The starting design is an antibody Fv that sits across the strands and neighbouring loops of its target, 6-carboxy-5,6,7,8-tetrahydropterin synthase from Nitrospinota. Every structure and binding outcome here is computed, not measured.

Target: MYEVYVTTRFSAAHQLRGYDGKYENLHGHNWTASVTVEAKELDEIGVGIDFVELKRMVDDFLSKLDYHNINEVPPFDTQNPSAENIARWLFKQLEAAIDKQHARVKRVEVYETPESGAAYFE

Starting design: VH: QVQLVQSGAEVKKPGSSVKVSCKASGYTFGKGEIHWVRQAPGQGLEWMGEIIPKIGDADYNQRFKGRVTITADESTSTAYMELSSLRSEDTAVYYCARMVSLGPFALDIWGQGTLVTVSS VL: DIVMTQTPLSLSVTPGQPASISCRSSQSFGRPIFLPNFHWYLQKPGQSPQLLIYEVSNRASGVPDRFSGSGSGTDFTLKISRVEAEDVGVYYCMQILSEPYTFGQGTKLEIK

Folding the sequences together gives this model.
Amino acid sequence: MYEVYVTTRFSAAHQLRGYDGKYENLHGHNWTASVTVEAKELDEIGVGIDFVELKRMVDDFLSKLDYHNINEVPPFDTQNPSAENIARWLFKQLEAAIDKQHARVKRVEVYETPESGAAYFE
Amino acid sequence: QVQLVQSGAEVKKPGSSVKVSCKASGYTFGKGEIHWVRQAPGQGLEWMGEIIPKIGDADYNQRFKGRVTITADESTSTAYMELSSLRSEDTAVYYCARMVSLGPFALDIWGQGTLVTVSS
Amino acid sequence: DIVMTQTPLSLSVTPGQPASISCRSSQSFGRPIFLPNFHWYLQKPGQSPQLLIYEVSNRASGVPDRFSGSGSGTDFTLKISRVEAEDVGVYYCMQILSEPYTFGQGTKLEIK
């Protein structure tokens, strides 16, 4: 078993709806995401999963959030864009896109700050 | 060629306001952040705040306690920093700088700086 | 606020000799995934600051390979293997780990 992970960062604003009976003010964040993928075997060149390709895939999905108000990006136009919900969303996007014969998405972590984050795994 | 060009030097009286402009060219203005950093004479660098121009969201160093306002106009590719209730210790060179995603999350391009002098 | 403390604050170096600048953070960067929030800048005399080393160890475009960066946790180091006359200026570390973002006090490099 091999685990491969990539990290990336994005800049986005969000607000949580209904907090304290009112919406929070819109504010920006420097977000960190970490994606862990599991591979059982190496390919013919000794690589479990191509880091460059995995990072490109993660960055492609996160580009939908980058420099946006996350509250305006489906599904976050109705679901609160908490770190928990963003982590689950990214996990599900990657799970649908990955080559399941060779790898599976193991864990997605999303941090609003280095001290505040959430993880989703199945 | 990516460039940030700032407005010219200003001399201001205590209690007044100053608004410094920062015009961007050579990249898509909505795909980045503009940060403001100041440097008092003979001193180091002090981060003032930032804006995401595409959405107009700004964050500030609380040290300035609501005296700073950062805005952006996508149609002119220009960011602005306004500092109010000026004091003599606000005399400094004010820089704008860019941060972009999908590359280094660092201030990779800086404006030439704008000297603001606060004196009676 | 995270305080970034540079040592030394001033450095006088004979051309061709190595130089080393330390930056210590008042807060650990923690896991390696957060290290990309640390950068080095150079401000040459009379110029705006310029990006020198990003994300601890990556040289910015046009920066010679005699510059290198390293570090983790609270401790970061910038090294110049052989100082040249064009390296004169003030070196700043910066954190973007937590707002407000902060710089070190600066290290002035001069030629002896």

H: and L: mark the binder's heavy and light chains, each numbered sequentially; residues without a prefix are the target's. CDR-H1 and CDR-H2 gather around Tyr67 and its loop, while CDR-H3 reaches Arg9, Phe10 and the helix residue Asp59. CDR-L1 covers Tyr111 and Pro114, and salt bridges join L:Arg31 to Glu109 and L:Glu55 to Arg9. The best design so far serves as the template for each variant.

What does H:Gly30Met + H:Glu33Leu do?

Result: Predicted binding is stronger, and this variant becomes the template. H:Leu33 packs against Ser11, where glutamate made a hydrogen bond, and still meets Tyr67; H:Met30 only grazes that ring. An uncharged side chain may suit this aromatic neighbourhood, though neither change is tested alone.

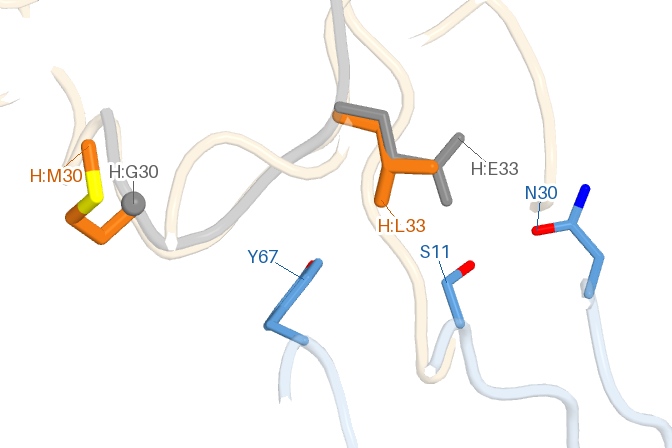
H:Glu33Leu and H:Gly30Met near Ser11 and Tyr67, with old side chains gray, new ones orange and target residues blue. Here and below, any dashes link polar atoms that lie close in one sampled model; only those that persist from model to model count as bonds in the text.

How does H:Lys31Gly + H:Lys54Val fare?

Result: Predicted binding is much weaker. In the template, both lysines lie against Tyr67, and H:Lys54 also reaches His68. Their long side chains may help seat this loop, but the variant cannot be placed reliably, so its contacts are unknown.

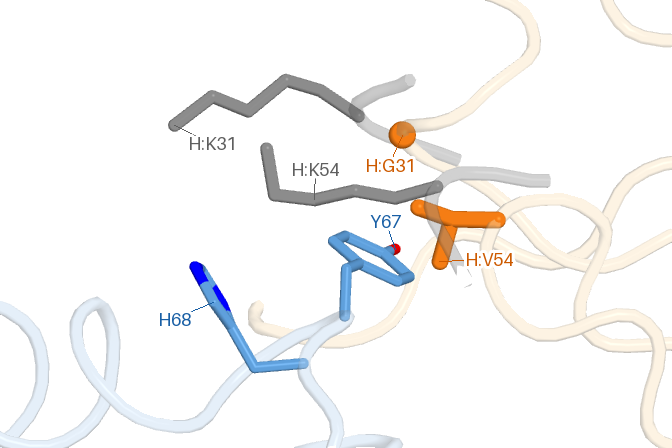
H:Lys54Val and H:Lys31Gly beside Tyr67 and His68.

What about H:Asp57Leu + L:Leu35Asp?

Result: Predicted binding strengthens, and both changes are kept. H:Leu57 trades a hydrogen bond to the Gly28 backbone for packing against His27, whose ring plausibly suits a nonpolar partner. Neither L:Leu35 nor L:Asp35 holds a lasting target contact, so any contribution there is probably indirect.

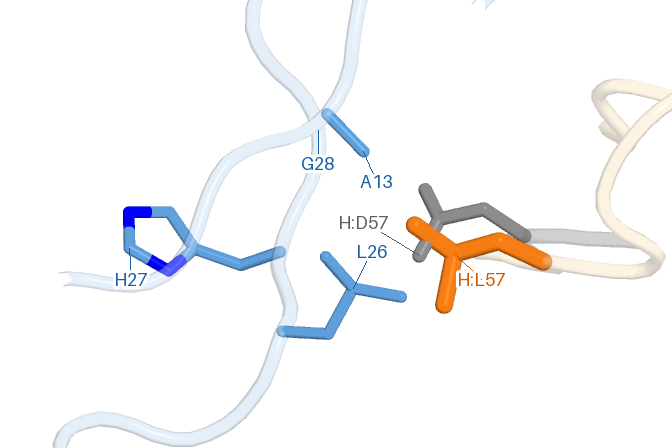
H:Asp57Leu beside Leu26, His27 and Gly28.

What follows from H:Gly103Glu + L:Gln27Lys + L:Tyr101Asn?

Result: Predicted binding is about the same, and the template stays. L:Lys27 gains a salt bridge to Glu115, while the hydrogen bonds from H:Gly103 to Arg9 and L:Tyr101 to Asn30 disappear. Gains and losses may cancel.

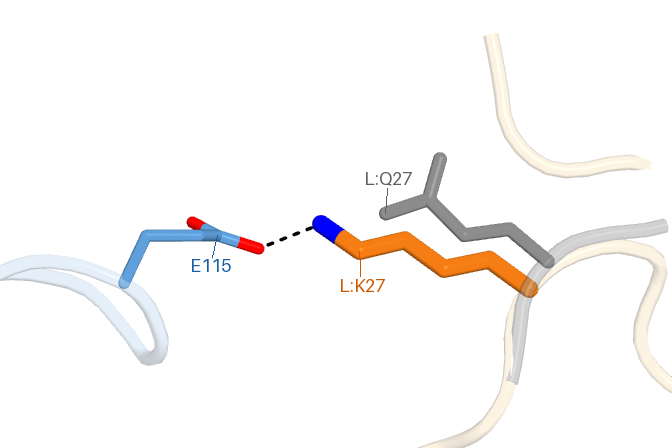
L:Gln27Lys beside Glu115.

How does H:Met99Leu + H:Ser101Lys + L:Pro36Phe compare?

Result: Predicted binding is weaker. H:Lys101 swaps a hydrogen bond to Asp66 for contacts including a salt bridge to Asp59, and L:Phe36 reaches Thr7 and Thr32. However, H:Leu102 loses Asp59 and Leu62, suggesting that the lysine displaces useful packing on the helix.

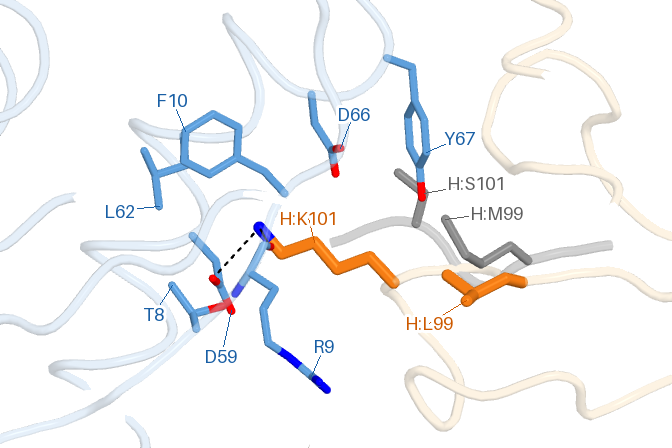
H:Ser101Lys and H:Met99Leu near Arg9, Asp59 and Asp66.

What happens with H:Ile55Val + H:Pro104Thr + L:Asn37Phe?

Result: Predicted binding is stronger, and all three enter the template. L:Phe37 rests against Arg9, which asparagine only brushed. The smaller H:Val55 retains His68 and Asn69, and H:Thr104 makes no stable contact. An aromatic ring beside arginine is a plausible source of the gain, but its effect is not isolated.

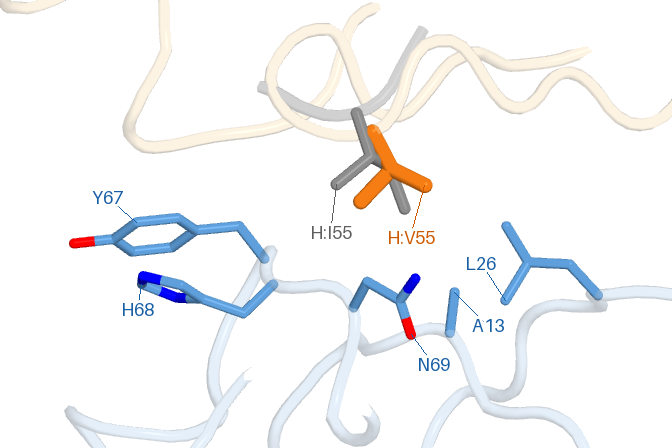
H:Ile55Val beside His68 and Asn69.

Where does H:Val55Asn + H:Gly103Glu lead?

Result: Predicted binding becomes much weaker. Polar H:Asn55 merely skims His68 and Asn69, where valine packed, and H:Glu103 loses glycine's backbone hydrogen bonding to Arg9. The same glutamate was tolerated in an earlier combination, which casts more suspicion on the asparagine.

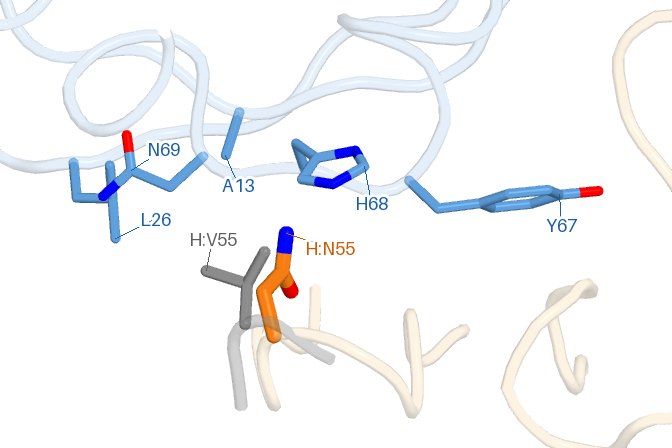
H:Val55Asn near Ala13, His68 and Asn69.

And H:Val55Tyr + L:Arg31Asn?

Result: The variant shows much weaker predicted binding. H:Tyr55 adds a hydrogen bond to the Asn69 backbone, but H:Ile52 and H:Lys54 lose their hold on that loop, perhaps crowded by the ring. L:Asn31 also gives up arginine's salt bridge to Glu109 and hydrogen bond to Tyr111.

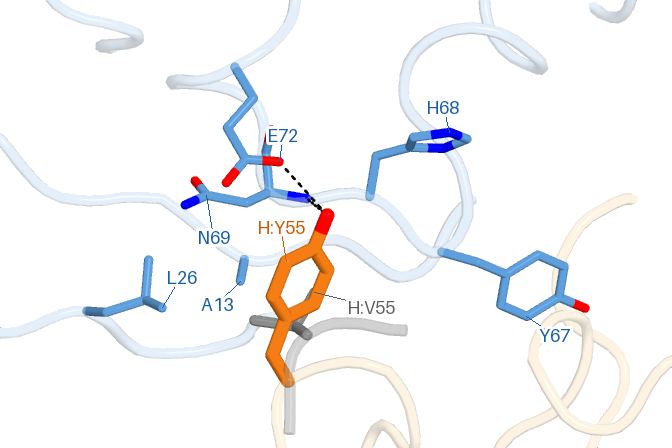
H:Val55Tyr near Tyr67, His68 and Asn69.

What comes of L:Gln27Tyr + L:Arg31Val?

Result: Predicted binding weakens. L:Tyr27 packs and hydrogen-bonds with Glu115, which glutamine hardly reached. That apparently cannot repay the links to Glu109 and Tyr111 that short, uncharged L:Val31 forfeits.

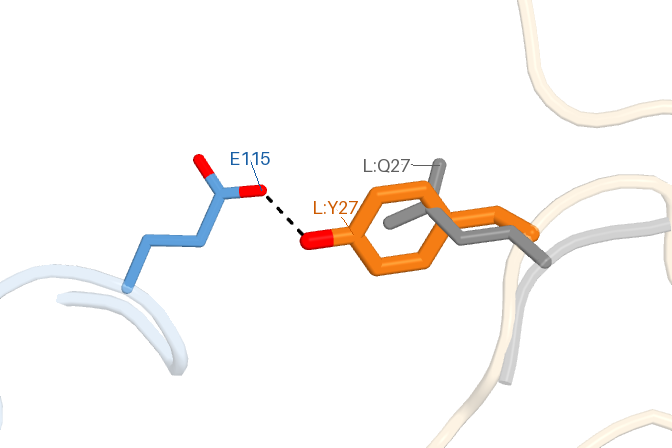
L:Gln27Tyr beside Glu115.

How about H:Ile52Met + H:Val55His?

Result: Predicted binding is far weaker. H:Met52 shifts from Tyr67 to Ser11, H:His55 adds a hydrogen bond to the Asn69 backbone, and H:Lys54 loses Tyr67 and His68. As with tyrosine, a ring replacing H:Val55 may disturb its neighbours' packing.

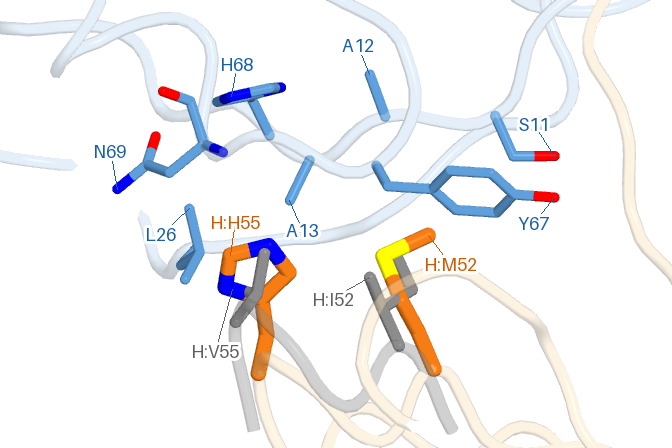
H:Val55His and H:Ile52Met near Ser11, Tyr67 and Asn69.

What does H:Met30Val + L:Phe34Tyr bring?

Result: It brings weaker predicted binding. H:Val30 grazes Tyr67 just as methionine did. L:Tyr34 hydrogen-bonds to the Pro114 backbone but leaves Thr32 and Tyr111, so accommodating the hydroxyl may draw the ring off the strands.

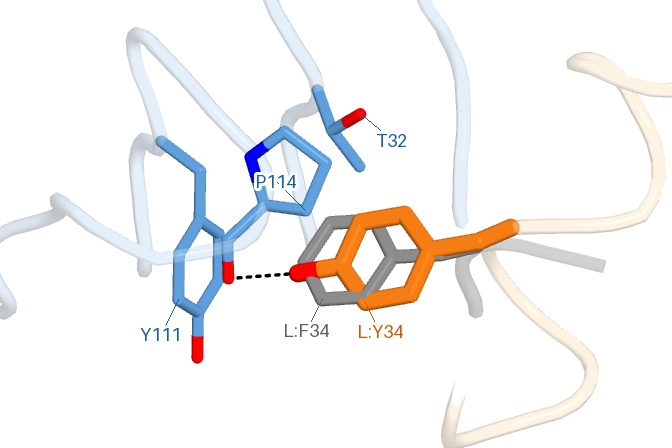
L:Phe34Tyr near Thr32, Tyr111 and Pro114.

What is the effect of H:Gly103Glu + L:Phe34Leu?

Result: Predicted binding is weaker. H:Glu103 keeps only part of the backbone bonding to Arg9. L:Leu34 retains just Pro114, and the L:Arg31 salt bridge is lost too. Leucine may be too small to span phenylalanine's patch.

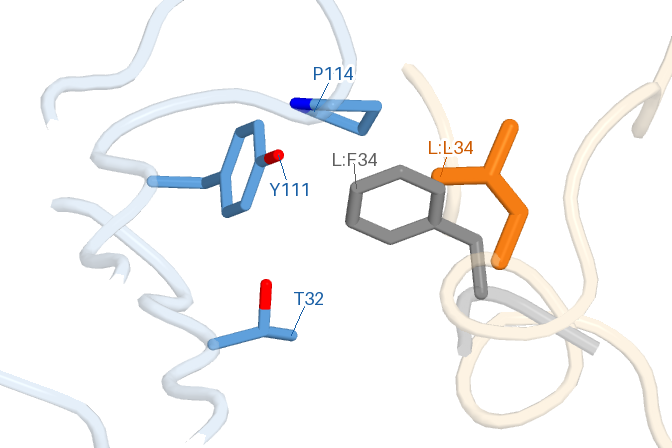
L:Phe34Leu near Thr32, Tyr111 and Pro114.

How does L:Arg31Leu + L:Phe37Tyr turn out?

Result: Predicted binding is essentially unchanged, so the template stands. L:Leu31 loses the bonds to Glu109 and Tyr111, while L:Tyr37 keeps Arg9 and adds hydrogen bonds to Thr32 and the Asn30 backbone. These may compensate for the missing arginine.

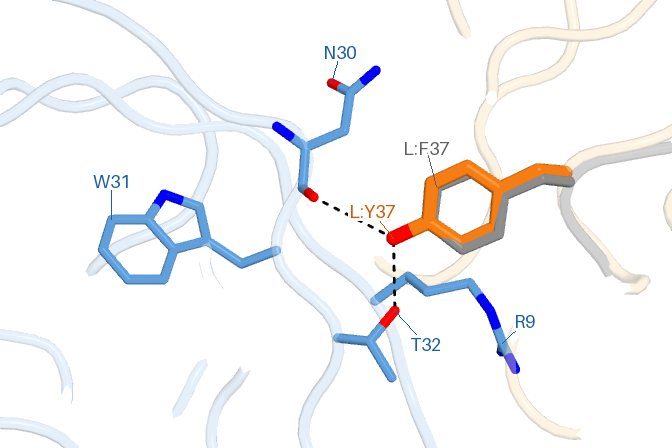
L:Phe37Tyr near Arg9, Asn30 and Thr32.

What if the changes are H:Lys31Tyr + L:Arg31Tyr?

Result: Binding is predicted to weaken. H:Tyr31 lies against Tyr67 as lysine did, but L:Tyr31 finds no lasting partner. Losing the bonds to Glu109 and Tyr111 is the likelier cause.

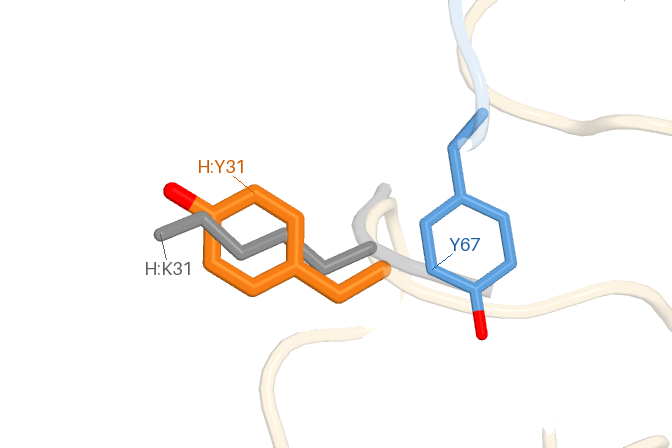
H:Lys31Tyr beside Tyr67.

What about H:Leu33Gly + H:Val55Asn?

Result: Predicted binding is much weaker. Glycine removes the side chain that covered Ser11, and H:Asn55 keeps Asn69 but loses His68. New hydrogen bonds from CDR-H3 to Asp66 and Tyr67 seem a poor substitute for this nonpolar packing.

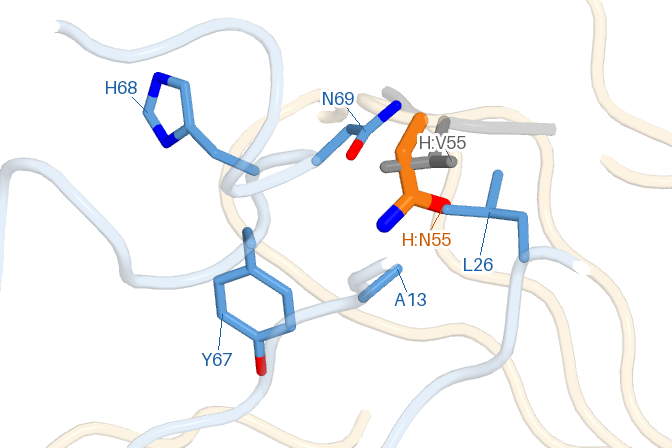
H:Val55Asn beside Tyr67, His68 and Asn69.

How does H:Leu102Tyr + L:Pro36Thr do?

Result: Predicted binding comes out weaker. H:Leu102 nestles among Phe10, Asp59, Leu62 and Asp66, whereas tyrosine keeps only Asp59, perhaps because it is too bulky. Arg9 is also held less closely: L:Thr36 only brushes it, and its backbone pairing with H:Gly103 breaks.

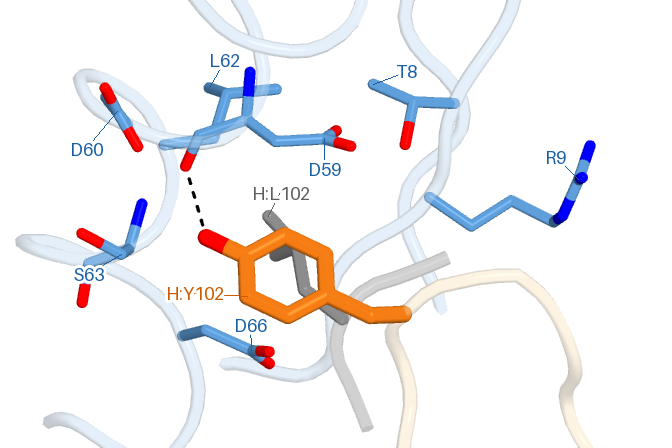
H:Leu102Tyr near Asp59, Leu62 and Asp66.

What happens with H:Lys54Arg + L:Phe34Trp + L:Pro36Phe?

Result: Predicted binding is weaker. All three larger residues keep their partners, and H:Arg54 adds a hydrogen bond to His68. L:Ile33 slips off Tyr111, but the contacts offer no clear explanation.

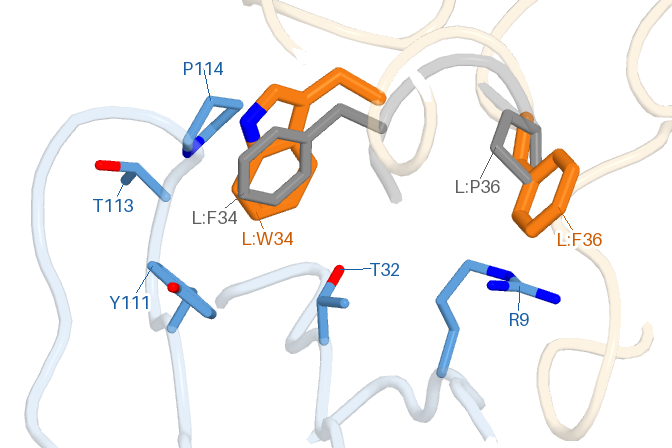
L:Phe34Trp and L:Pro36Phe near Arg9, Tyr111 and Pro114.

The best design overall carries H:Gly30Met + H:Glu33Leu + H:Ile55Val + H:Asp57Leu + H:Pro104Thr + L:Leu35Asp + L:Asn37Phe. Its predicted binding is much stronger than the starting design's, and its interface is modelled with confidence.

Final design: VH: QVQLVQSGAEVKKPGSSVKVSCKASGYTFMKGLIHWVRQAPGQGLEWMGEIIPKVGLADYNQRFKGRVTITADESTSTAYMELSSLRSEDTAVYYCARMVSLGTFALDIWGQGTLVTVSS VL: DIVMTQTPLSLSVTPGQPASISCRSSQSFGRPIFDPFFHWYLQKPGQSPQLLIYEVSNRASGVPDRFSGSGSGTDFTLKISRVEAEDVGVYYCMQILSEPYTFGQGTKLEIK

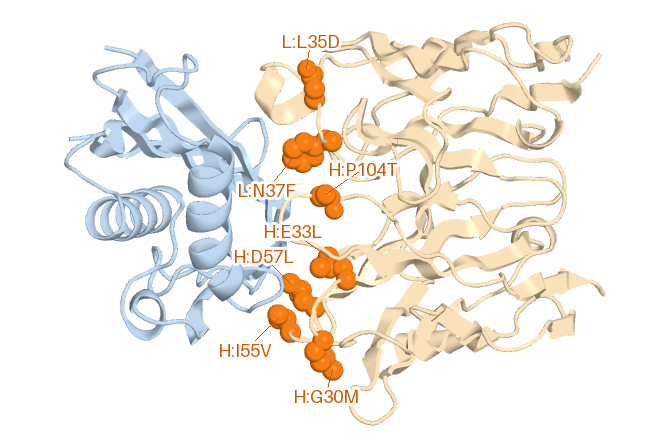
The final complex, with the target pale blue, the binder pale orange and side chains that differ from the start as orange spheres.

So what does this target want from a binder? Because the changes come in groups, each preference is an inference. Around Ser11, His27 and the Tyr67 loop, the predictions favor aliphatic side chains at H:Leu33, H:Ile52, H:Val55 and H:Leu57, flanked by the long H:Lys31 and H:Lys54. They favor H:Leu102 against the helix and L:Phe34 across Thr32, Tyr111 and Pro114. Around Arg9, they favor the rings of H:Phe105 and L:Phe37 (or possibly tyrosine at the latter), together with the charge of L:Glu55 and the backbone of H:Gly103.

The predictions disfavor polar or bulky replacements for H:Val55, reshaping L:Phe34 or H:Leu102, and removing the L:Arg31 salt bridge without compensation. A new hydrogen bond that costs established packing tends to leave predicted binding weaker.